# Side-chain replacements in a minibinder for DNA helicase II

The target is DNA 3'-5' helicase II from Pseudomonadota, possibly a single domain of it.

Target sequence: MLKVNYRNTAQILRFARKFAADVIGAPGVCAGDESAILMPEDGGRDGVEPVVRQCVSHDGEAHAIAEWLLGRKAAGYQWGQMAVLYPRHYIGGLFEKILAKSGIPVDVVKSHGNRVETERDAVRFLSMHNAKGLEFPCAAIGGLGELKKAEDIEDDIRLTYVAITRATHEAFITYSNMSELVGRLVV

Starting binder sequence: SDREILLDVMRKMAENGVFGDDDNDFNRFFYDFYRLFFGDPDDISDLTLDDFDFDEEYFAEFLQDVRDNGYYEEFRRVLDEETYRRFVRLIKEA

The two are predicted to dock like this:
């Protein structure tokens, strides 16, 4: 049984599925079994390919993200339609400081149960761990080289899959250090 | 206190040139957390507790990364024995 996903572009879904295919189930998993699991589908909407950018430092990532977000603003997206996701609190802190210097308004979304009800048109900053159930037209995922702490990389892969699929229209992904997880982005 | 130990450690590391010429994982790690806790090192000539923007989540992540990456020798090489011992205790108790 197939379901068409209209929330995300075909490009984002295909990228995320390729990234996590051997973890979240390949197409046709359990094909001969009553326990068959619905497979992620390519989206119905045409869009742009996710961008993956290698940077030399976390500062470089933040500047690349800031440039990308300014480009999205110029393209007609509102700040509140944009998010920056990160694997660690300190990465978010570094990114926020640099984005603020670029004149980008930032609103930090606290952990679940402490949601910020904001009327302010600002880029949403949140941990990848708090992103499930949310969605944003434009999402940047930064600092992925610092997501390296599950003894089971499959959990990191699932978390990253969820983060990528929070983007409904455009995704921008940065890293500045290599890891087994990051290696999957560049294959 | 934990804040005072961390301030002492970070100040001594900075005074001994951790921000030096080496572009390695430890120096990038230390620079990132220093800036989170204290701000731009070029703007601060002498650290005090008033300069310390203590955040428990950043602090926990700092200690976790020291443990996970095994950055003990990097601190031991710079810190005096008493300061290093206090730092290691802080890491183990956190």
């Amino acid at each position: 049984m197939l379901k068409v996903n209209y929330r995300n572009t075909a490009q984002i879904l295909r990228f995320a599925r390729k990234f996590a295919a051997d973890v979240i189930g390949a197409p046709g998993v359990c094909a001969g079994d009553e326990s068959a699991i619905l497979m992620p589908e390519d989206g119905g909407r045409d869009g742009v390919e996710p961008v993956v950018r290698q940077c030399v430092s976390h500062d470089g990532e933040a500047h690349a993200i800031a440039e990308w977000l300014l480009g999205r603003k110029a393209a007609g997206y509102q700040w509140g339609q944009m998010a920056v996701l990160y694997p660690r609190h300190y990465i978010g802190g570094l990114f926020e400081k640099i984005l603020a210097k670029s004149g980008i308004p930032v609103d930090v979304v606290k952990s679940h149960g402490n949601r910020v009800e904001t009327e302010r048109d600002a880029v949403r900053f949140l941990s990848m761990h708090n992103a499930k159930g949310l969605e944003f037209p434009c999402a940047a995922i930064g600092g992925l080289g610092e997501l390296k702490k599950a003894e089971d990389i499959e959990d990191d892969i699932r978390l990253t899959y969820v983060a990528i699929t929070r983007a409904t229209h455009e995704a921008f992904i940065t890293y500045s250090n290599m890891s087994e997880l990051v290696g999957r982005l560049v294959v | 206190s934990d804040r005072e130990i961390l301030l002492d450690v970070m100040r001594k590391m900075a005074e001994n040139g951790v921000f030096g010429d080496d572009d390695n994982d430890f120096n990038r790690f230390f620079y990132d957390f220093y800036r989170l806790f204290f701000g731009d090192p070029d703007d601060i000539s002498d650290l005090t507790l008033d300069d310390f923007d203590f955040d428990e989540e950043y602090f926990a992540e700092f200690l976790q990364d020291v443990r996970d990456n095994g950055y003990y020798e990097e601190f031991r090489r710079v810190l005096d024995e008493e300061t290093y011992r206090r730092f290691v205790r802080l890491i183990k108790e956190a």

All structures and binding outcomes here are computed predictions, and none comes from an assay.

## 1. Design L7A + F33M

With L7A + F33M, the predicted interface is likely far worse than that of the starting binder, which remains the baseline. Binder position 7, in helix 1, has no lasting target contact. In helix 2, M33 rests against target Y90, as F33 does. The contacts leave the loss unexplained, though alanine may loosen the fold, or methionine may substitute poorly for a ring.

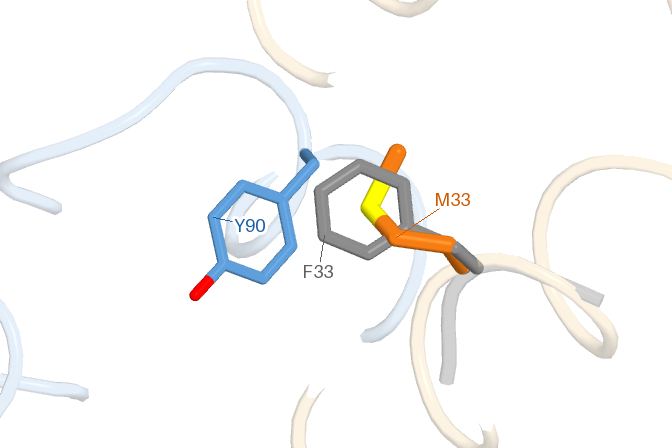
F33M beside target Y90, with the old side chain gray, the new one orange and the target residue blue. Each close-up shows one of several predicted models, with close polar atoms joined by dashes; only those that persist from model to model count as bonds in the text.

## 2. Design D32T + Y58D

Predicted affinity after D32T + Y58D stands far below the baseline's. In the baseline, binder D32 (helix 2) hydrogen-bonds to target H58, and binder Y58 (helix 3) lies against target H89 and Y90. The variant cannot be placed reliably on the target. Losing either the carboxylate or the aromatic surface could be responsible.

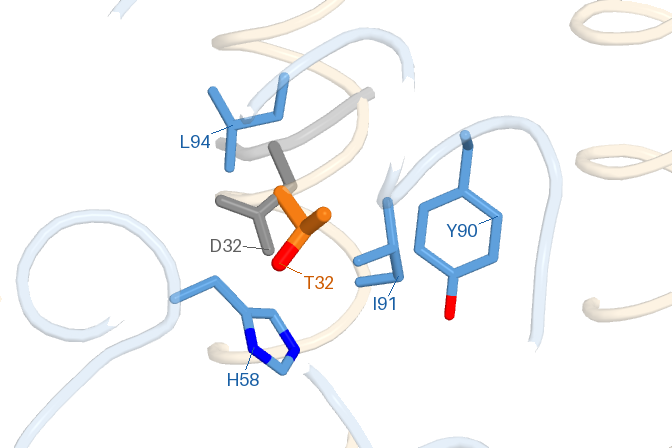
D32T with target H58, Y90, I91 and L94.

## 3. Design D25S + L49A + R85E

The D25S + L49A + R85E design is predicted to bind better, and becomes the baseline. These binder positions, in helix 2, a loop and helix 5 respectively, make no persistent target contact before or after. Elsewhere, binder D40 gains a salt bridge to target K101. The benefit seems indirect and cannot be assigned to one replacement.

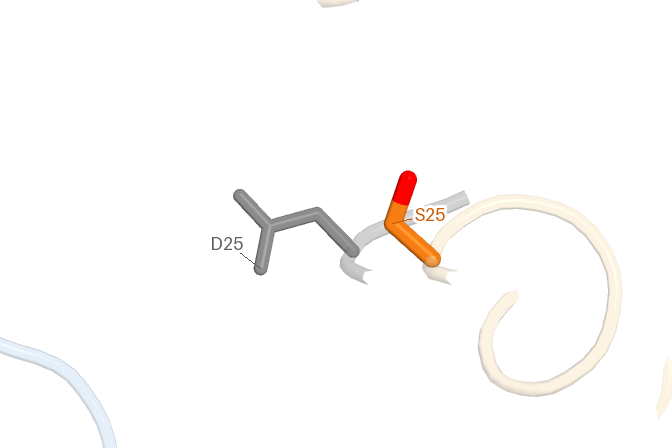
D25S, with no target residue near enough to draw.

## 4. Design D22P + R35L

The model suggests that D22P + R35L raises affinity, so both replacements join the baseline. In a binder loop, P22 meets target V56, where D22 has no regular partner. In helix 2, L35 trades arginine's salt bridge to target D59 for packing against D59 and L94. Proline may stiffen the loop and leucine may suit this partly nonpolar patch, but their effects are not separated.

Binder D32 also gains packing against target H58 and Y90, and binder D53 pairs with target K97. The binder's D40 bridge and two of its E61 interactions disappear.

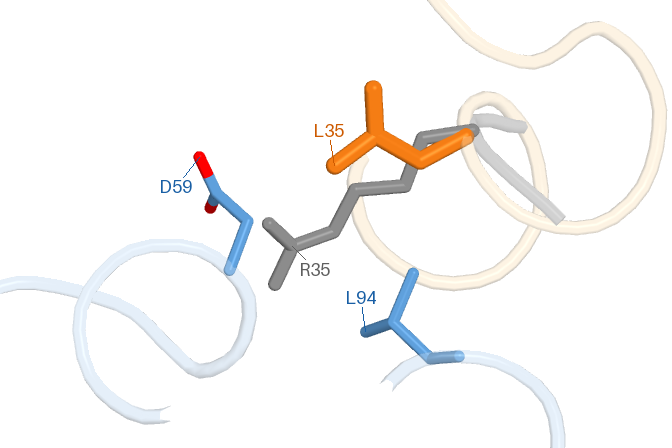
R35L with target D59 and L94, the old binder superimposed on the new pose.

## 5. Design R28N + Y31R

With R28N + Y31R, predicted binding stays about level, and the baseline is kept. Both positions lie in binder helix 2. R28 hydrogen-bonds to target V56 and S176 and leans on N177, all of which the shorter asparagine gives up. Binder position 31 moves from packing against target D59 to a salt bridge with it. A loss and a gain plausibly cancel.

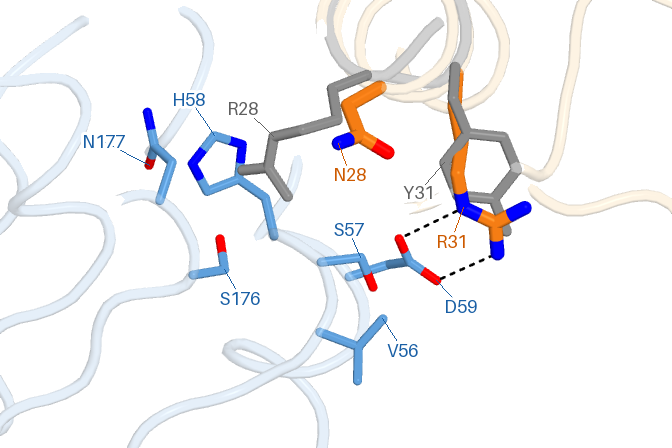
R28N + Y31R with target V56, S57, H58, D59, S176 and N177.

## 6. Design D32H + F33Y

Carrying D32H + F33Y, the modelled complex appears far less stable than the baseline. There, binder D32 hydrogen-bonds to target H58 and Y90, while binder F33 sits against Y90. No dependable arrangement emerges for the variant. Histidine may fail to reproduce aspartate's bonds, or the added hydroxyl may fit poorly.

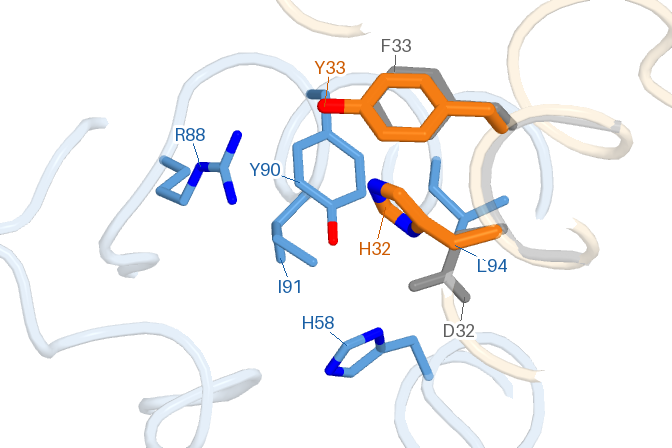
D32H + F33Y overlaid on the earlier pose, with target H58, R88, Y90, I91 and L94.

## 7. Design R28Q + D65Q

The computed interface for R28Q + D65Q is likely much worse than the baseline's, and the binder's placement becomes uncertain. The replacements remove the arginine that reaches target V56 and S176, and the helix 3 charge that pairs with target R88. Neutral glutamine can hydrogen-bond, but it lacks arginine's reach and cannot form a salt bridge, so either change may matter.

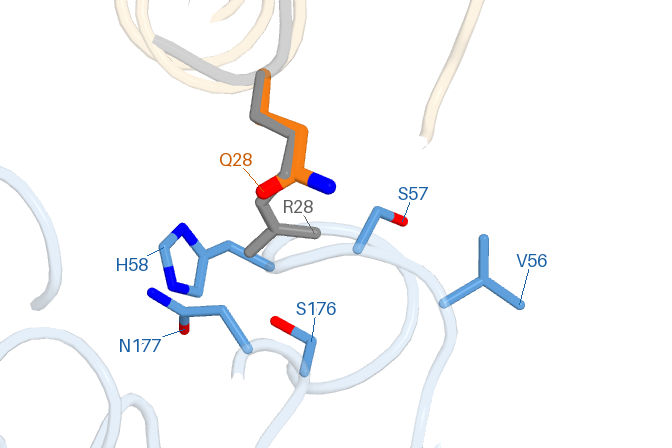
R28Q overlaid on the earlier pose, with target V56, S57, H58, S176 and N177.

## 8. Design Y31F + Y58H

Expected affinity after Y31F + Y58H falls far below the baseline's. The binder's original tyrosines touch target D59 (from position 31) and target H89 and Y90 (from position 58). The variant has no trustworthy pose to compare. Keeping rings at both positions is apparently insufficient, perhaps because the smaller, more polar histidine covers the target less well.

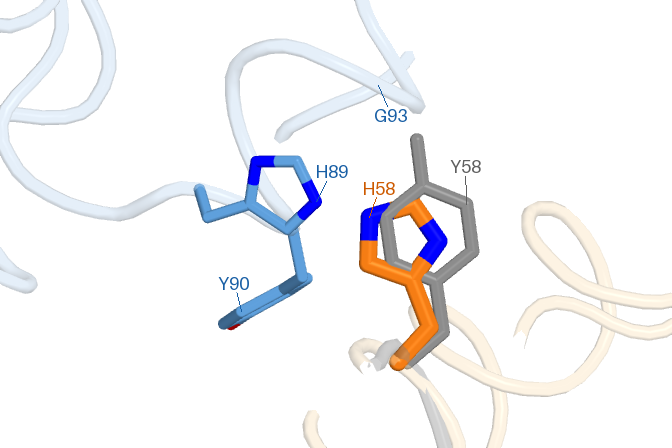
Y58H overlaid on the earlier pose, with target H89, Y90 and G93.

## 9. Design Y31V + F33L + L36V

Against the baseline, Y31V + F33L + L36V is predicted to bind far worse. All three helix 2 side chains shrink. Binder position 31 loses target D59, and position 33 loses target Y90. Binder V36 keeps target Y90 and G93 but no longer reaches K97. Although binder E61 regains some interactions, thinner packing along the helix probably outweighs them.

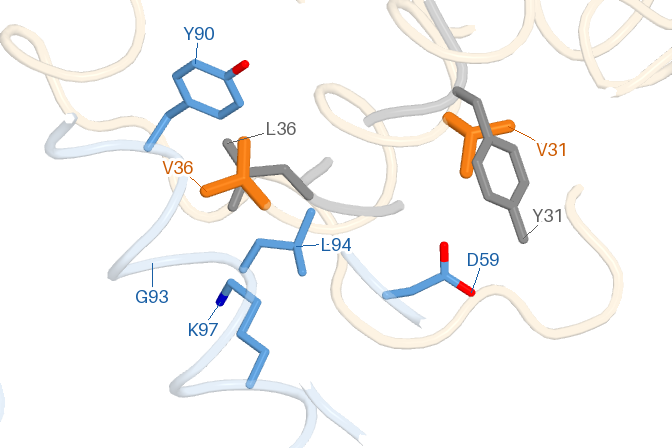
L36V + Y31V with target D59, Y90, G93, L94 and K97.

## 10. Design P22E + F33I

The model suggests that P22E + F33I leaves affinity much lower than the baseline's. Binder E22 loses proline's contact with target V56, and binder I33 only grazes target Y90. Both changes give up nonpolar packing, which may explain the drop despite a restored hydrogen bond from binder E61 to the target H89 backbone.

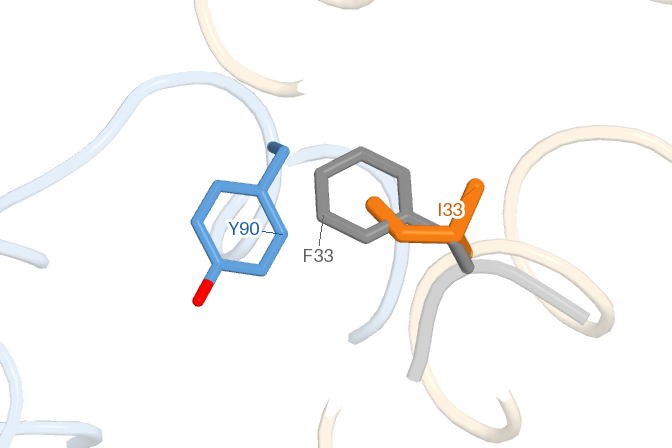
F33I with target Y90.

## 11. Design D32P + E61M

With D32P + E61M, predicted binding drops sharply, and no clear binding mode is found. In the baseline, binder E61 (helix 3) forms a salt bridge with target R88 and a hydrogen bond to the target Y90 backbone. Methionine is unsuited to both roles. Proline removes the hydrogen bonds of binder D32 and may also distort helix 2.

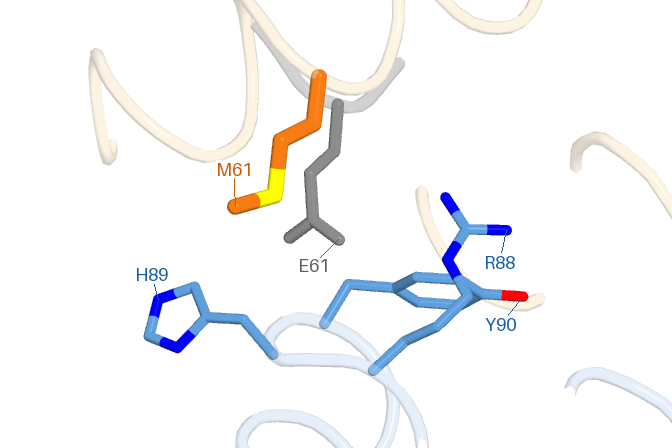
E61M overlaid on the earlier pose, with target R88, H89 and Y90.

## 12. Design F33I + D53I

Carrying F33I + D53I, the computed complex appears much less stable than the baseline, and its geometry is unresolved. The binder loses both a ring that meets target Y90 and the loop carboxylate that pairs with target K97. Branched, uncharged isoleucine probably fills neither role well.

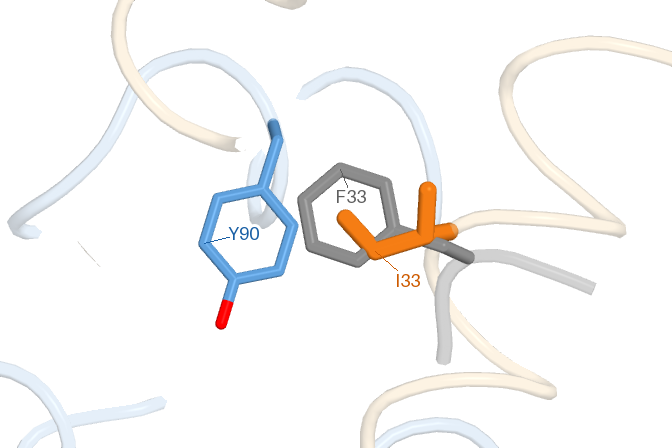
F33I beside target Y90.

## 13. Design F33M + L35E + V66I

The F33M + L35E + V66I design is predicted to bind far worse than the baseline, with no reliable placement. Binder F33 again loses its ring, and binder E35 could be repelled by target D59, which leucine contacts. Binder V66, in helix 3, has no regular target partner, so any effect there may come through the fold.

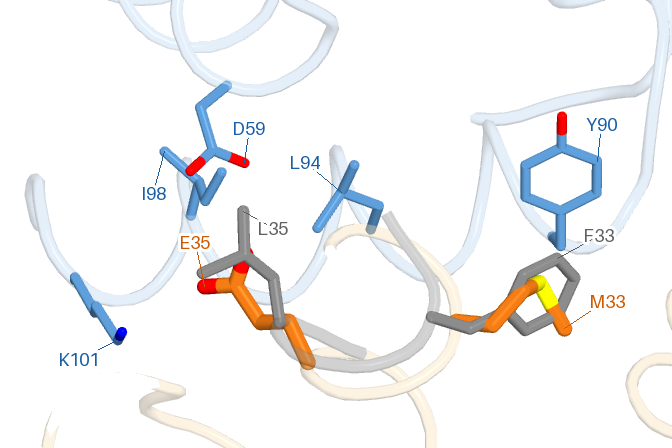
L35E + F33M with target D59, Y90, L94, I98 and K101.

## 14. Design R28N + L35A

The predicted interface for R28N + L35A is likely far poorer than the baseline's. Binder N28 again loses arginine's hydrogen bonds, while binder A35 leaves target D59 and merely brushes L94 and K97. Binder D32 also stops packing against target Y90. Compared with design 5, R28N here comes with lost packing instead of a new salt bridge, which may explain the difference.

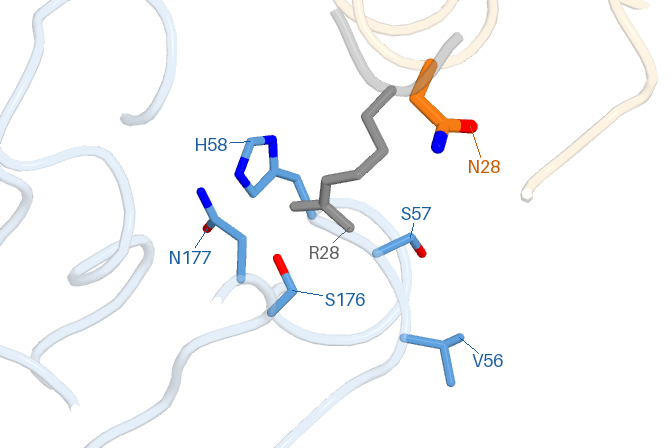
R28N with target V56, S57, H58, S176 and N177.

## 15. Design N27S + Y31R

Predicted affinity after N27S + Y31R stands above the baseline's, and both replacements are kept. Binder position 27, in helix 2, holds no target contact either way, while R31 turns packing against target D59 into a salt bridge. The binder's G39 backbone gains a hydrogen bond to target K101, although binder L35 and E57 lose packing against target L94 and H89 respectively. Together with design 5, this suggests that R31 helps when R28 is retained, though N27S may contribute.

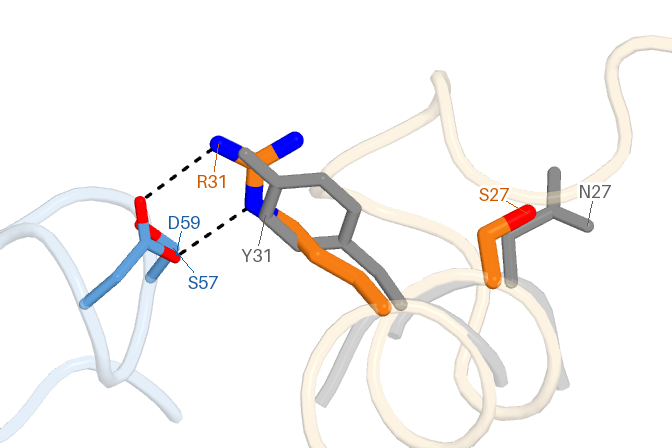
Y31R + N27S with target S57 and D59.

## The resulting binder

Design 15 is the best overall and is predicted to bind far better than the start. It carries D22P + D25S + N27S + Y31R + R35L + L49A + R85E.

Final sequence: SDREILLDVMRKMAENGVFGDPDNSFSRFFRDFYLLFFGDPDDISDLTADDFDFDEEYFAEFLQDVRDNGYYEEFRRVLDEETYERFVRLIKEA

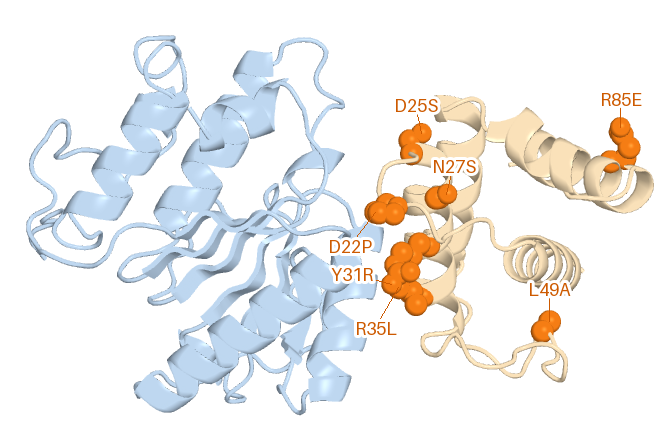
The final complex, with the target pale blue, the binder pale orange and side chains that differ from the start as orange spheres.

## What this target wants

The predictions favor bulky packing around target H89 and Y90, supplied by aromatic F33 and Y58 and nonpolar L36 on the binder. Around that patch, they favor acidic binder residues: D32 hydrogen-bonding to target H58 and Y90, E61 and D65 pairing with target R88, and D53 with target K97. Binder position 28 suits a long hydrogen-bond donor that reaches the target loops at V56 and S176. Near target D59, the favored binder combination is arginine at 31 and leucine at 35.

The predictions disfavor designs that replace binder F33, shrink the packing side chains, strip those interface acids or put a negative charge at position 35. Since every design changes several residues, these preferences are inferred from combinations.